The target is the carrier domain-containing protein from Streptomyces, possibly one domain of a longer chain.

Target sequence: MIQATGRTELPEPLVALLVHHLDMPVSRSRVTPEATFESLGMDSLALRELVVAAEDEFGVVLPDAALDLSPASTLGEAARAFCDAS

Starting binder, a nanobody numbered sequentially along the chain shown: QVQLQESGGGLVQPGGSLRLSCAASGDTRFIASVGWYRQAPGHQRELVAVKRVAEPIEYTESVKGRFTISRDNARKMVYLQMNSLKPEDTAVYYCNAEIWSPSGGYWVAYNYWGQGTQVTVSS

Predicted structure:
């Protein structure tokens, strides 16, 4: 049986993983599709670690295009990159 | 679409062990949680074990230390190892997964359930 149980601007599992990997508490209201990783305090190393954690949690292999993600990338862009992984 | 199929149920004596398997097929990206639930005759379906992304595994009190949930992403499998089985563990066991998908500029969660596998613990 299939039931829709939630609808958000970002996939909740990605948000949960992001919040878990931040060094300091962040209000969930700051976690929007338009927010950048750097606006949430992430540098290139932190972002790379998050990508590795996401690959492990979601069982996906990111394409070469996901290597273009940077701290200036938005959370919405990242969600789409993981969605397009195969 | 995602489909879940349980297997591994059966009849076992008290103190015995079983390993339940749940095979997932289809688009299993963005899994928010995987879990096992059970329902005995005359009872409501109850949580047995759940693993949510970035959270500790949760077990119902009566199975702690005896049951272990695990996951094999490469094989798209979820397992429930059940040790030291008791008659009160007798139930139909259901696999569950919450999976997110993009929809029209937003993301939607869907809950998927298997058909269930019977576990019977009796002498």
């Amino acid at each position: 049986m299939i039931q829709a149980t939630g609808r958000t601007e970002l996939p909740e599992p990605l948000v949960a993983l992001l919040v878990h990997h931040l060094d300091m508490p962040v209000s969930r209201s700051r976690v929007t599709p338009e927010a950048t990783f750097e606006s949430l305090g992430m540098d290139s190393l932190a972002l790379r670690e998050l990508v590795v954690a996401a690959e492990d949690e979601f069982g996906v292999v990111l394409p070469d295009a996901a290597l273009d993600l940077s701290p200036a990338s938005t959370l919405g862009e990242a969600a789409r990159a993981f969605c397009d992984a195969s | 679409q995602v489909q879940l199929q349980e297997s591994g149920g059966g009849l076992v004596q008290p103190g015995g062990s079983l390993r339940l398997s749940c095979a997932a097929s289809g688009d299993t990206r963005f899994i928010a949680s995987v879990g096992w639930y059970r329902q005995a005759p005359g009872h409501q379906r109850e949580l047995v074990a759940v693993k949510r992304v970035a959270e500790p595994i949760e077990y119902t009190e009566s199975v702690k230390g005896r049951f272990t949930i695990s996951r094999d992403n490469a094989r798209k499998m979820v397992y429930l190892q059940m040790n030291s089985l008791k008659p009160e563990d007798t139930a139909v066991y259901y696999c569950n997964a919450e999976i997110w998908s993009p929809s029209g500029g937003y993301w939607v969660a869907y809950n998927y359930w298997g058909q269930g596998t019977q576990v019977t613990v009796s002498s």

Every structure and every outcome described here is computed by a model; none has been measured in an experiment.

### Step 1: Y112M

What happens when Y112, near the end of the binder's CDR3, becomes methionine? The predicted affinity stays about the same, so Y112M is not carried forward. Before and after, this residue packs against I2 of the target. Elsewhere, the backbone of the binder's W113 now pairs with the target's M1, while R29 in CDR1 loses its packing on V60. Both side chains are largely nonpolar and able to cover an isoleucine, which may be why the swap makes little difference.

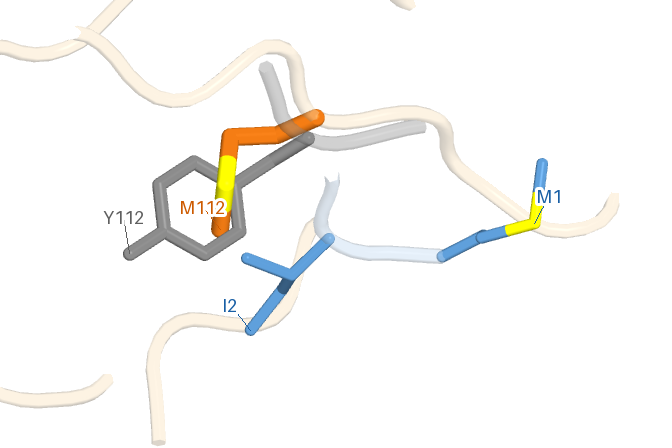
Y112M in close-up, with the old side chain in gray, the new one in orange and target residues M1 and I2 in blue. Throughout, dashed lines are the polar contacts of just the one model drawn; a bond that most other predictions lack is treated as absent in the text.

### Step 2: Y106F

What if Y106, in the middle of CDR3, loses its hydroxyl group and becomes phenylalanine? The mutation is predicted to rank level with the best design so far, which stays as it is. Tyrosine packs on the target's R7, and phenylalanine does the same. F30 in CDR1 also picks up packing on L14. The aromatic ring seems to be enough here, since the hydroxyl has no recorded bond to lose.

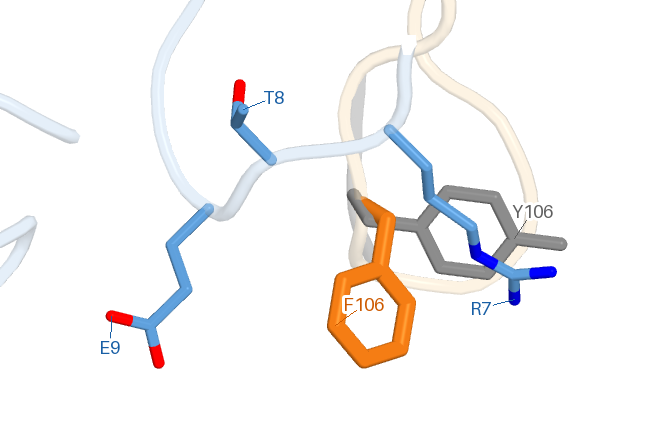
Y106F in close-up, with target residues R7, T8 and E9.

### Step 3: E98K

How does the design respond when E98, at the start of CDR3, has its charge reversed to lysine? It is predicted to rank worse, and the mutation is dropped. Yet the local picture hardly moves: either side chain makes only marginal contact with the target's T5, and Y106 even gains packing on T8. The contacts do not explain this drop.

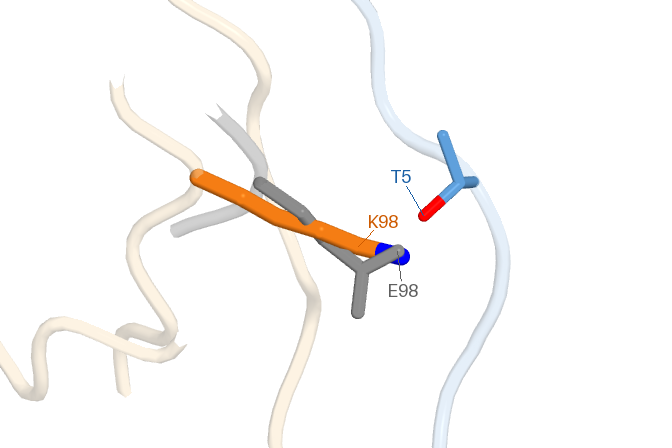
E98K in close-up, with target residue T5.

### Step 4: A54D

What does an acidic side chain do in place of A54 in CDR2? Predicted affinity is essentially unchanged, and the best design so far keeps its alanine. A54 packs on the target's H20; D54 keeps that packing and adds a hydrogen bond to the same histidine. Around it, R71 in the framework forms a salt bridge with E57, N73 bonds to the backbone of E57 but gives up its packing on G59, and W100 packs on R7. An aspartate is a reasonable partner for a histidine, but the added polar contacts bring no predicted gain.

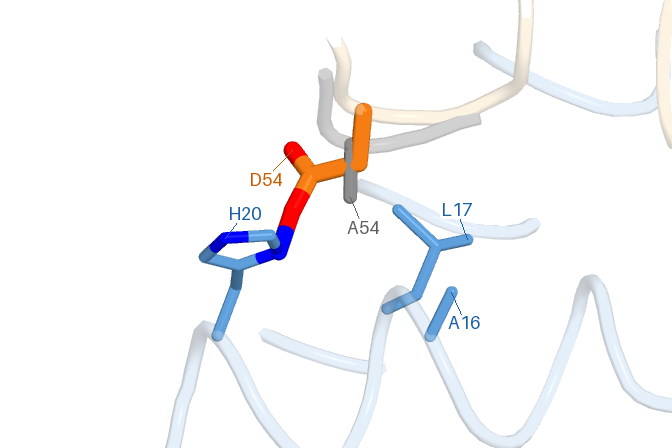
A54D in close-up, with target residues A16, L17 and H20.

### Step 5: W107L

Can leucine stand in for W107, a central CDR3 residue? The model expects a far lower affinity, and the mutation is rejected. In the best design so far, W107 packs on L10, P11, A79 and C83 of the target, and its backbone pairs with T8. With leucine, the model no longer settles on a reliable placement of the binder, so there are no new contacts to read. Leucine is greasy but smaller and not aromatic, which suggests that this pocket needs a ring.

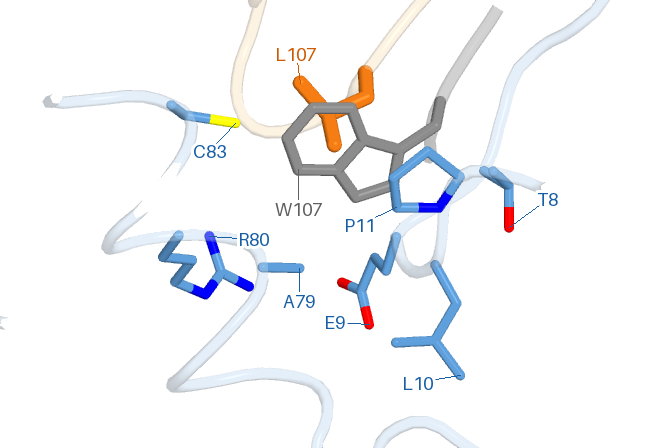
W107L in close-up, with target residues T8, E9, L10, P11, A79, R80 and C83.

### Step 6: Y110N

What if Y110, further along CDR3, becomes the smaller, polar asparagine? The predicted ranking is about the same, and tyrosine stays. Y110 packs on the target's I2 and A4, whereas N110 holds no lasting contact with the target. Y106 gains packing on T8, which may offset part of the loss. The contacts at position 110 appear to contribute little to the prediction.

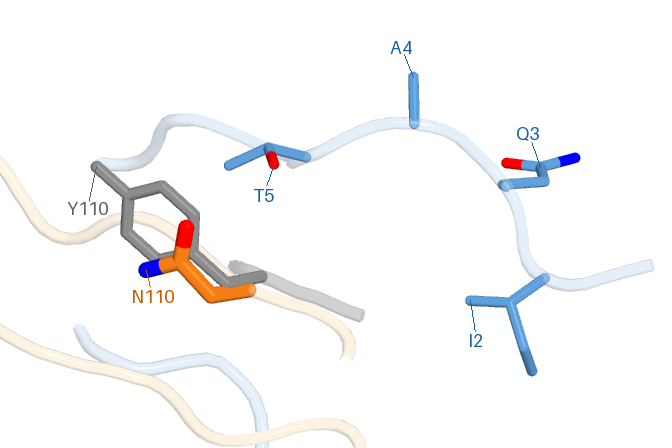
Y110N in close-up, with target residues I2, Q3, A4 and T5.

### Step 7: Y112F

Does Y112 fare differently as phenylalanine than it did as methionine? No clear change in affinity is predicted, and Y112F is not kept. The ring still packs on the target's I2, while F30 loses its packing on P13. With methionine and phenylalanine both level with tyrosine, a nonpolar surface over I2 seems sufficient, and the hydroxyl dispensable.

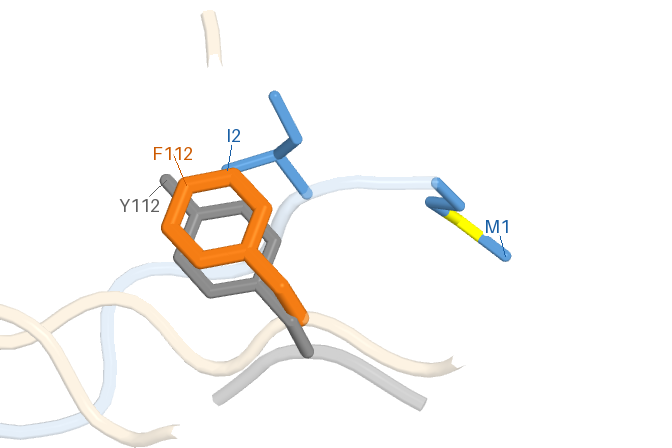
Y112F in close-up, with target residues M1 and I2.

### Step 8: V53I and N111D

What do two mutations do together, V53I in CDR2 and N111D in CDR3? The pair is predicted to rank about level with the best design so far, and neither mutation is carried forward. V53 packs on P13, L17 and E57 of the target; I53 keeps all three and reaches F58. N111 has backbone pairing with Q3 and a hydrogen bond to T5, and D111 retains only its packing on T5. Elsewhere, R29 bonds to the backbone of F82, R71 forms a salt bridge with E57, and N73 bonds to the backbone of E57, while F30 loses P13 and N73 loses G59. Gains and losses may cancel, but the pair cannot show what each mutation does alone.

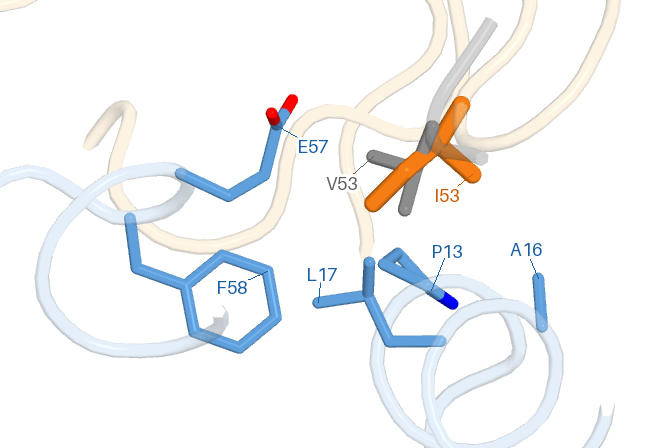
V53I in close-up, with target residues P13, A16, L17, E57 and F58.

### Step 9: G105Y

What if G105, a CDR3 residue with no side chain, becomes tyrosine? Predicted affinity rises, and G105Y is carried forward into the best design so far. The glycine only grazes the target's R80. Y105 packs on E9 and hydrogen-bonds to it, the backbone of neighbouring G104 bonds to R80, and W107 also packs on R80. A likely reason is that tyrosine brings both a ring and a polar group to a spot that had neither.

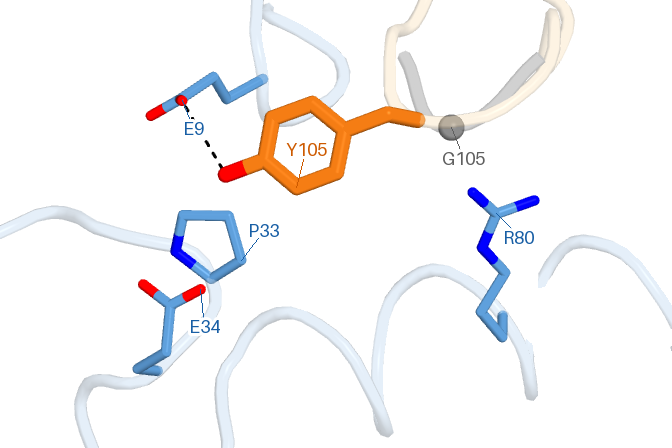
G105Y in close-up, with target residues E9, P33, E34 and R80.

### Step 10: A54H and A109K

How does the improved design take A54H in CDR2 and A109K in CDR3 at once? This pair is expected to reduce affinity, so both alanines stay. A54 packs on the target's H20, but H54 packs on A16 instead. K109 keeps the backbone bonds to T5 and G6 and adds packing on T5. E98 gains a hydrogen bond to T5, while A32 loses P13 and V53 loses L17 and E57. The lost CDR2 packing may contribute, though the pair does not reveal which mutation is responsible.

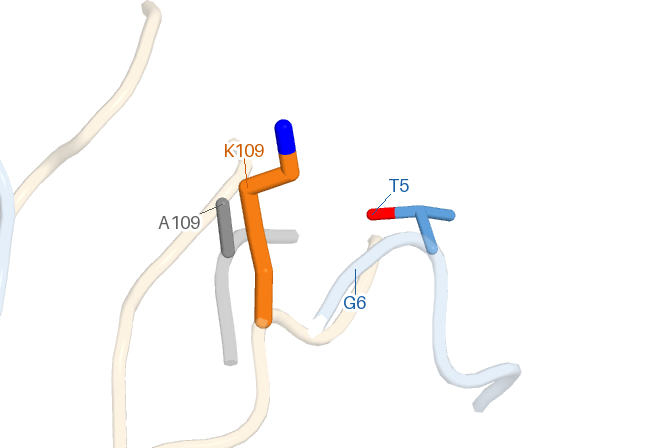
A109K in close-up, with target residues T5 and G6.

### Step 11: A32I

Is there room for isoleucine at A32 in CDR1? The design is predicted to rank far worse, and alanine remains. A32 packs on the target's P13; I32 keeps that contact and adds E12. W107 also gains F82 and A109 gains T5, but F30 loses its packing on P11, P13 and C83. The bulkier side chain may be disturbing F30, so what it gains locally does not pay for what is lost nearby.

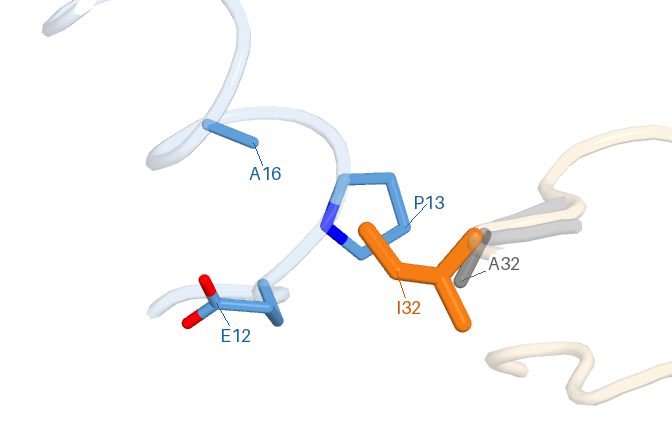
A32I in close-up, with target residues E12, P13 and A16.

### Step 12: Y110H

Does histidine at position 110 behave like the earlier asparagine? Again the predicted affinity is about the same, and Y110 stays. The tyrosine now packs on I2, Q3 and A4 of the target, while H110 only skims Q3 and A4. A109 also loses its packing on G6. Two polar replacements have now weakened these contacts without moving the ranking, so this position looks tolerant.

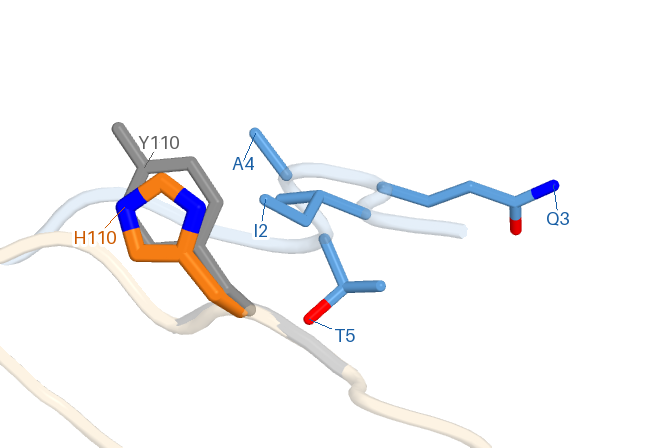
Y110H in close-up, with target residues I2, Q3, A4 and T5.

### Step 13: F30G and I31R

What follows when two CDR1 neighbours change together, F30G and I31R? Predicted affinity falls, and both mutations are left out. F30 packs on P11, P13, F58, F82 and C83 of the target; G30 is left with faint contact to P13, F58 and C83. Position 31 touches P13 and F58 only lightly, as isoleucine or as arginine. K51 gains a salt bridge with E57. Losing a large aromatic side chain is a plausible cause, but I31R cannot be cleared of blame.

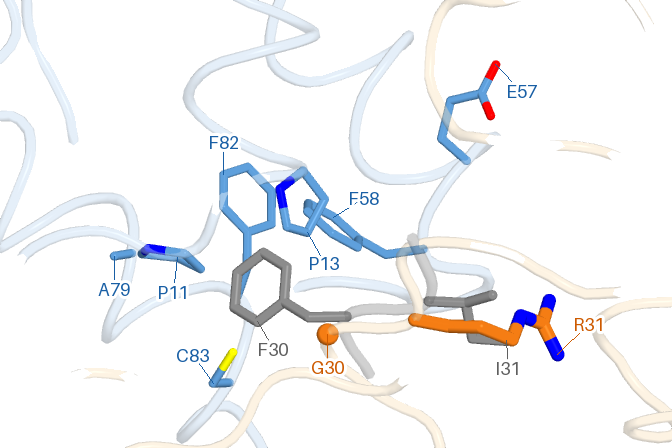
F30G and I31R in close-up, with target residues P11, P13, E57, F58, A79, F82 and C83.

### Step 14: W107Y

Leucine has been tried at position 107; what about another aromatic, tyrosine? This one ranks better by prediction, and W107Y joins G105Y in the best design so far. The backbone pairing with the target's T8 survives, as does packing on L10, P11, A79 and C83. Y107 gives up R80 and gains E9, and F30 loses P13. Tyrosine keeps a ring in the pocket and adds a polar group, which may suit surroundings that are mostly greasy but include E9.

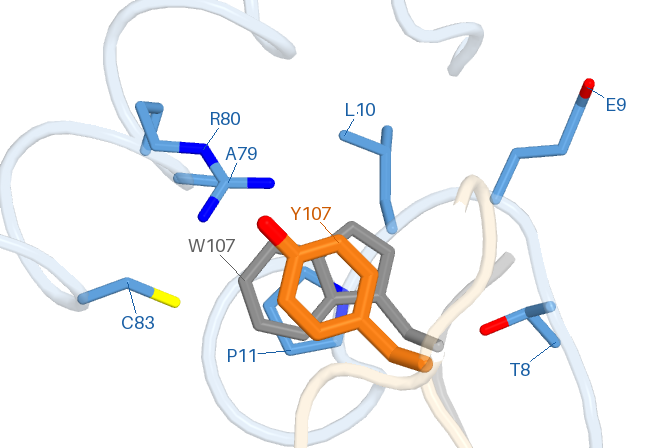
W107Y in close-up, with target residues T8, E9, L10, P11, A79, R80 and C83.

### Step 15: A32L

Does leucine fit at A32 any better than isoleucine did? The model expects a far weaker binder, and the mutation is discarded. A32 packs on the target's P13, but with L32 the model finds no dependable arrangement of the two proteins, so no contacts can be compared. Both larger side chains fall far behind alanine, which points to limited space.

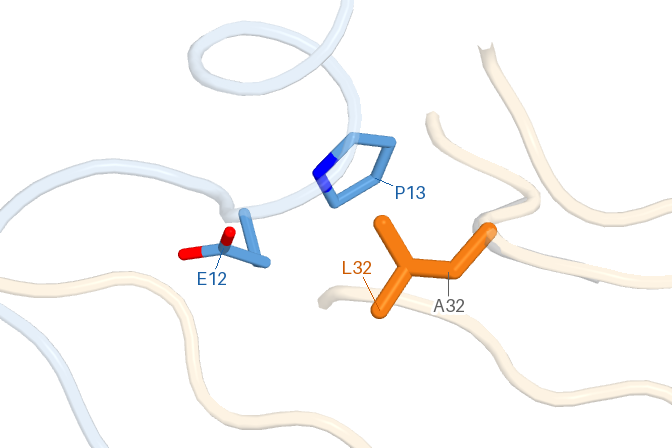
A32L in close-up, with the variant laid onto the earlier design's pose and target residues E12 and P13.

### Step 16: I31A and V108D

What happens when I31A in CDR1 is combined with V108D in CDR3? The pair is predicted to enhance affinity, and both mutations are carried forward. Position 31 stays marginal: I31 lightly touches P13, E57 and F58 of the target, and A31 only the first two. V108 has slight contact with A4, G6 and R7, whereas D108 packs on A4 and forms a salt bridge with R7. V53 gains A16, Y106 loses T8 and Y107 loses A79. Opposite charges at 108 and R7 offer a plausible reason, but the two mutations were not separated.

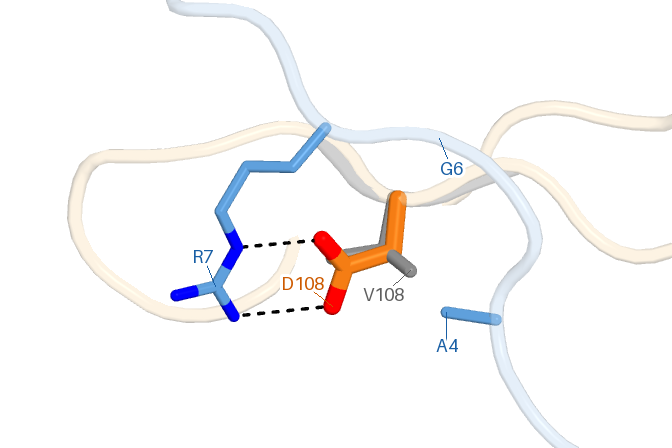
V108D in close-up, with target residues A4, G6 and R7.

### What this target wants from a binder

The overall best is the design from step 16, carrying I31A, G105Y, W107Y and V108D. It is predicted to rank far better than the starting design.

Final binder sequence: QVQLQESGGGLVQPGGSLRLSCAASGDTRFAASVGWYRQAPGHQRELVAVKRVAEPIEYTESVKGRFTISRDNARKMVYLQMNSLKPEDTAVYYCNAEIWSPSGYYYDAYNYWGQGTQVTVSS

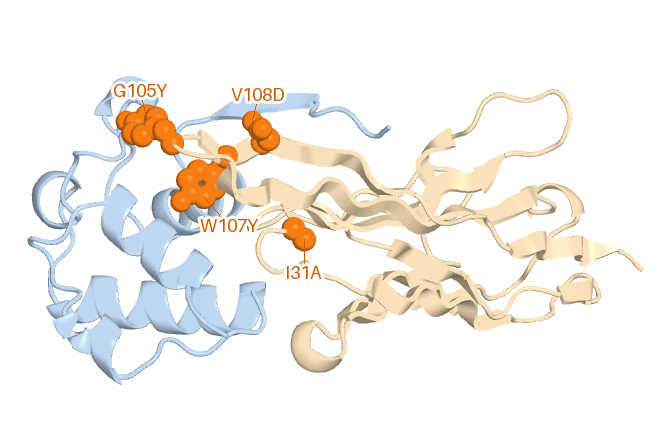
The whole final complex, with the target in pale blue, the binder in pale orange and the side chains that differ from the start as orange spheres.

The predictions favor a CDR3 that lies along the target's T5 to T8 stretch and puts aromatic side chains beside it. Position 107 carries much of the interface: it needs a ring against L10, P11 and C83, with tyrosine ahead of tryptophan and leucine far behind. Position 105 rewards tyrosine, which reaches E9. At 108, an acidic residue facing R7 looks promising, though its benefit is not separated from that of I31A.

In CDR1, position 32 should stay small, because isoleucine and leucine are both predicted to be far worse. An aromatic at 30, against P11, F58, F82 and C83, is probably worth keeping, although its removal was tried only alongside I31R.

Other positions are more forgiving. Position 112 accepts tyrosine, phenylalanine or methionine over I2, and 110 tolerates asparagine or histidine. Position 106 does as well with phenylalanine as with tyrosine. At 54, aspartate matches alanine, while histidine has been seen only in a losing pair with A109K. Keep E98 rather than lysine, even though the contacts give no reason.

R29, R71, N73 and W100 also touch the target in the final model, but none was mutated, so their importance remains untested. The broader lesson is that an added contact is not automatically a gain: A54D and A32I both add contacts at their own positions, and neither is predicted to improve the design.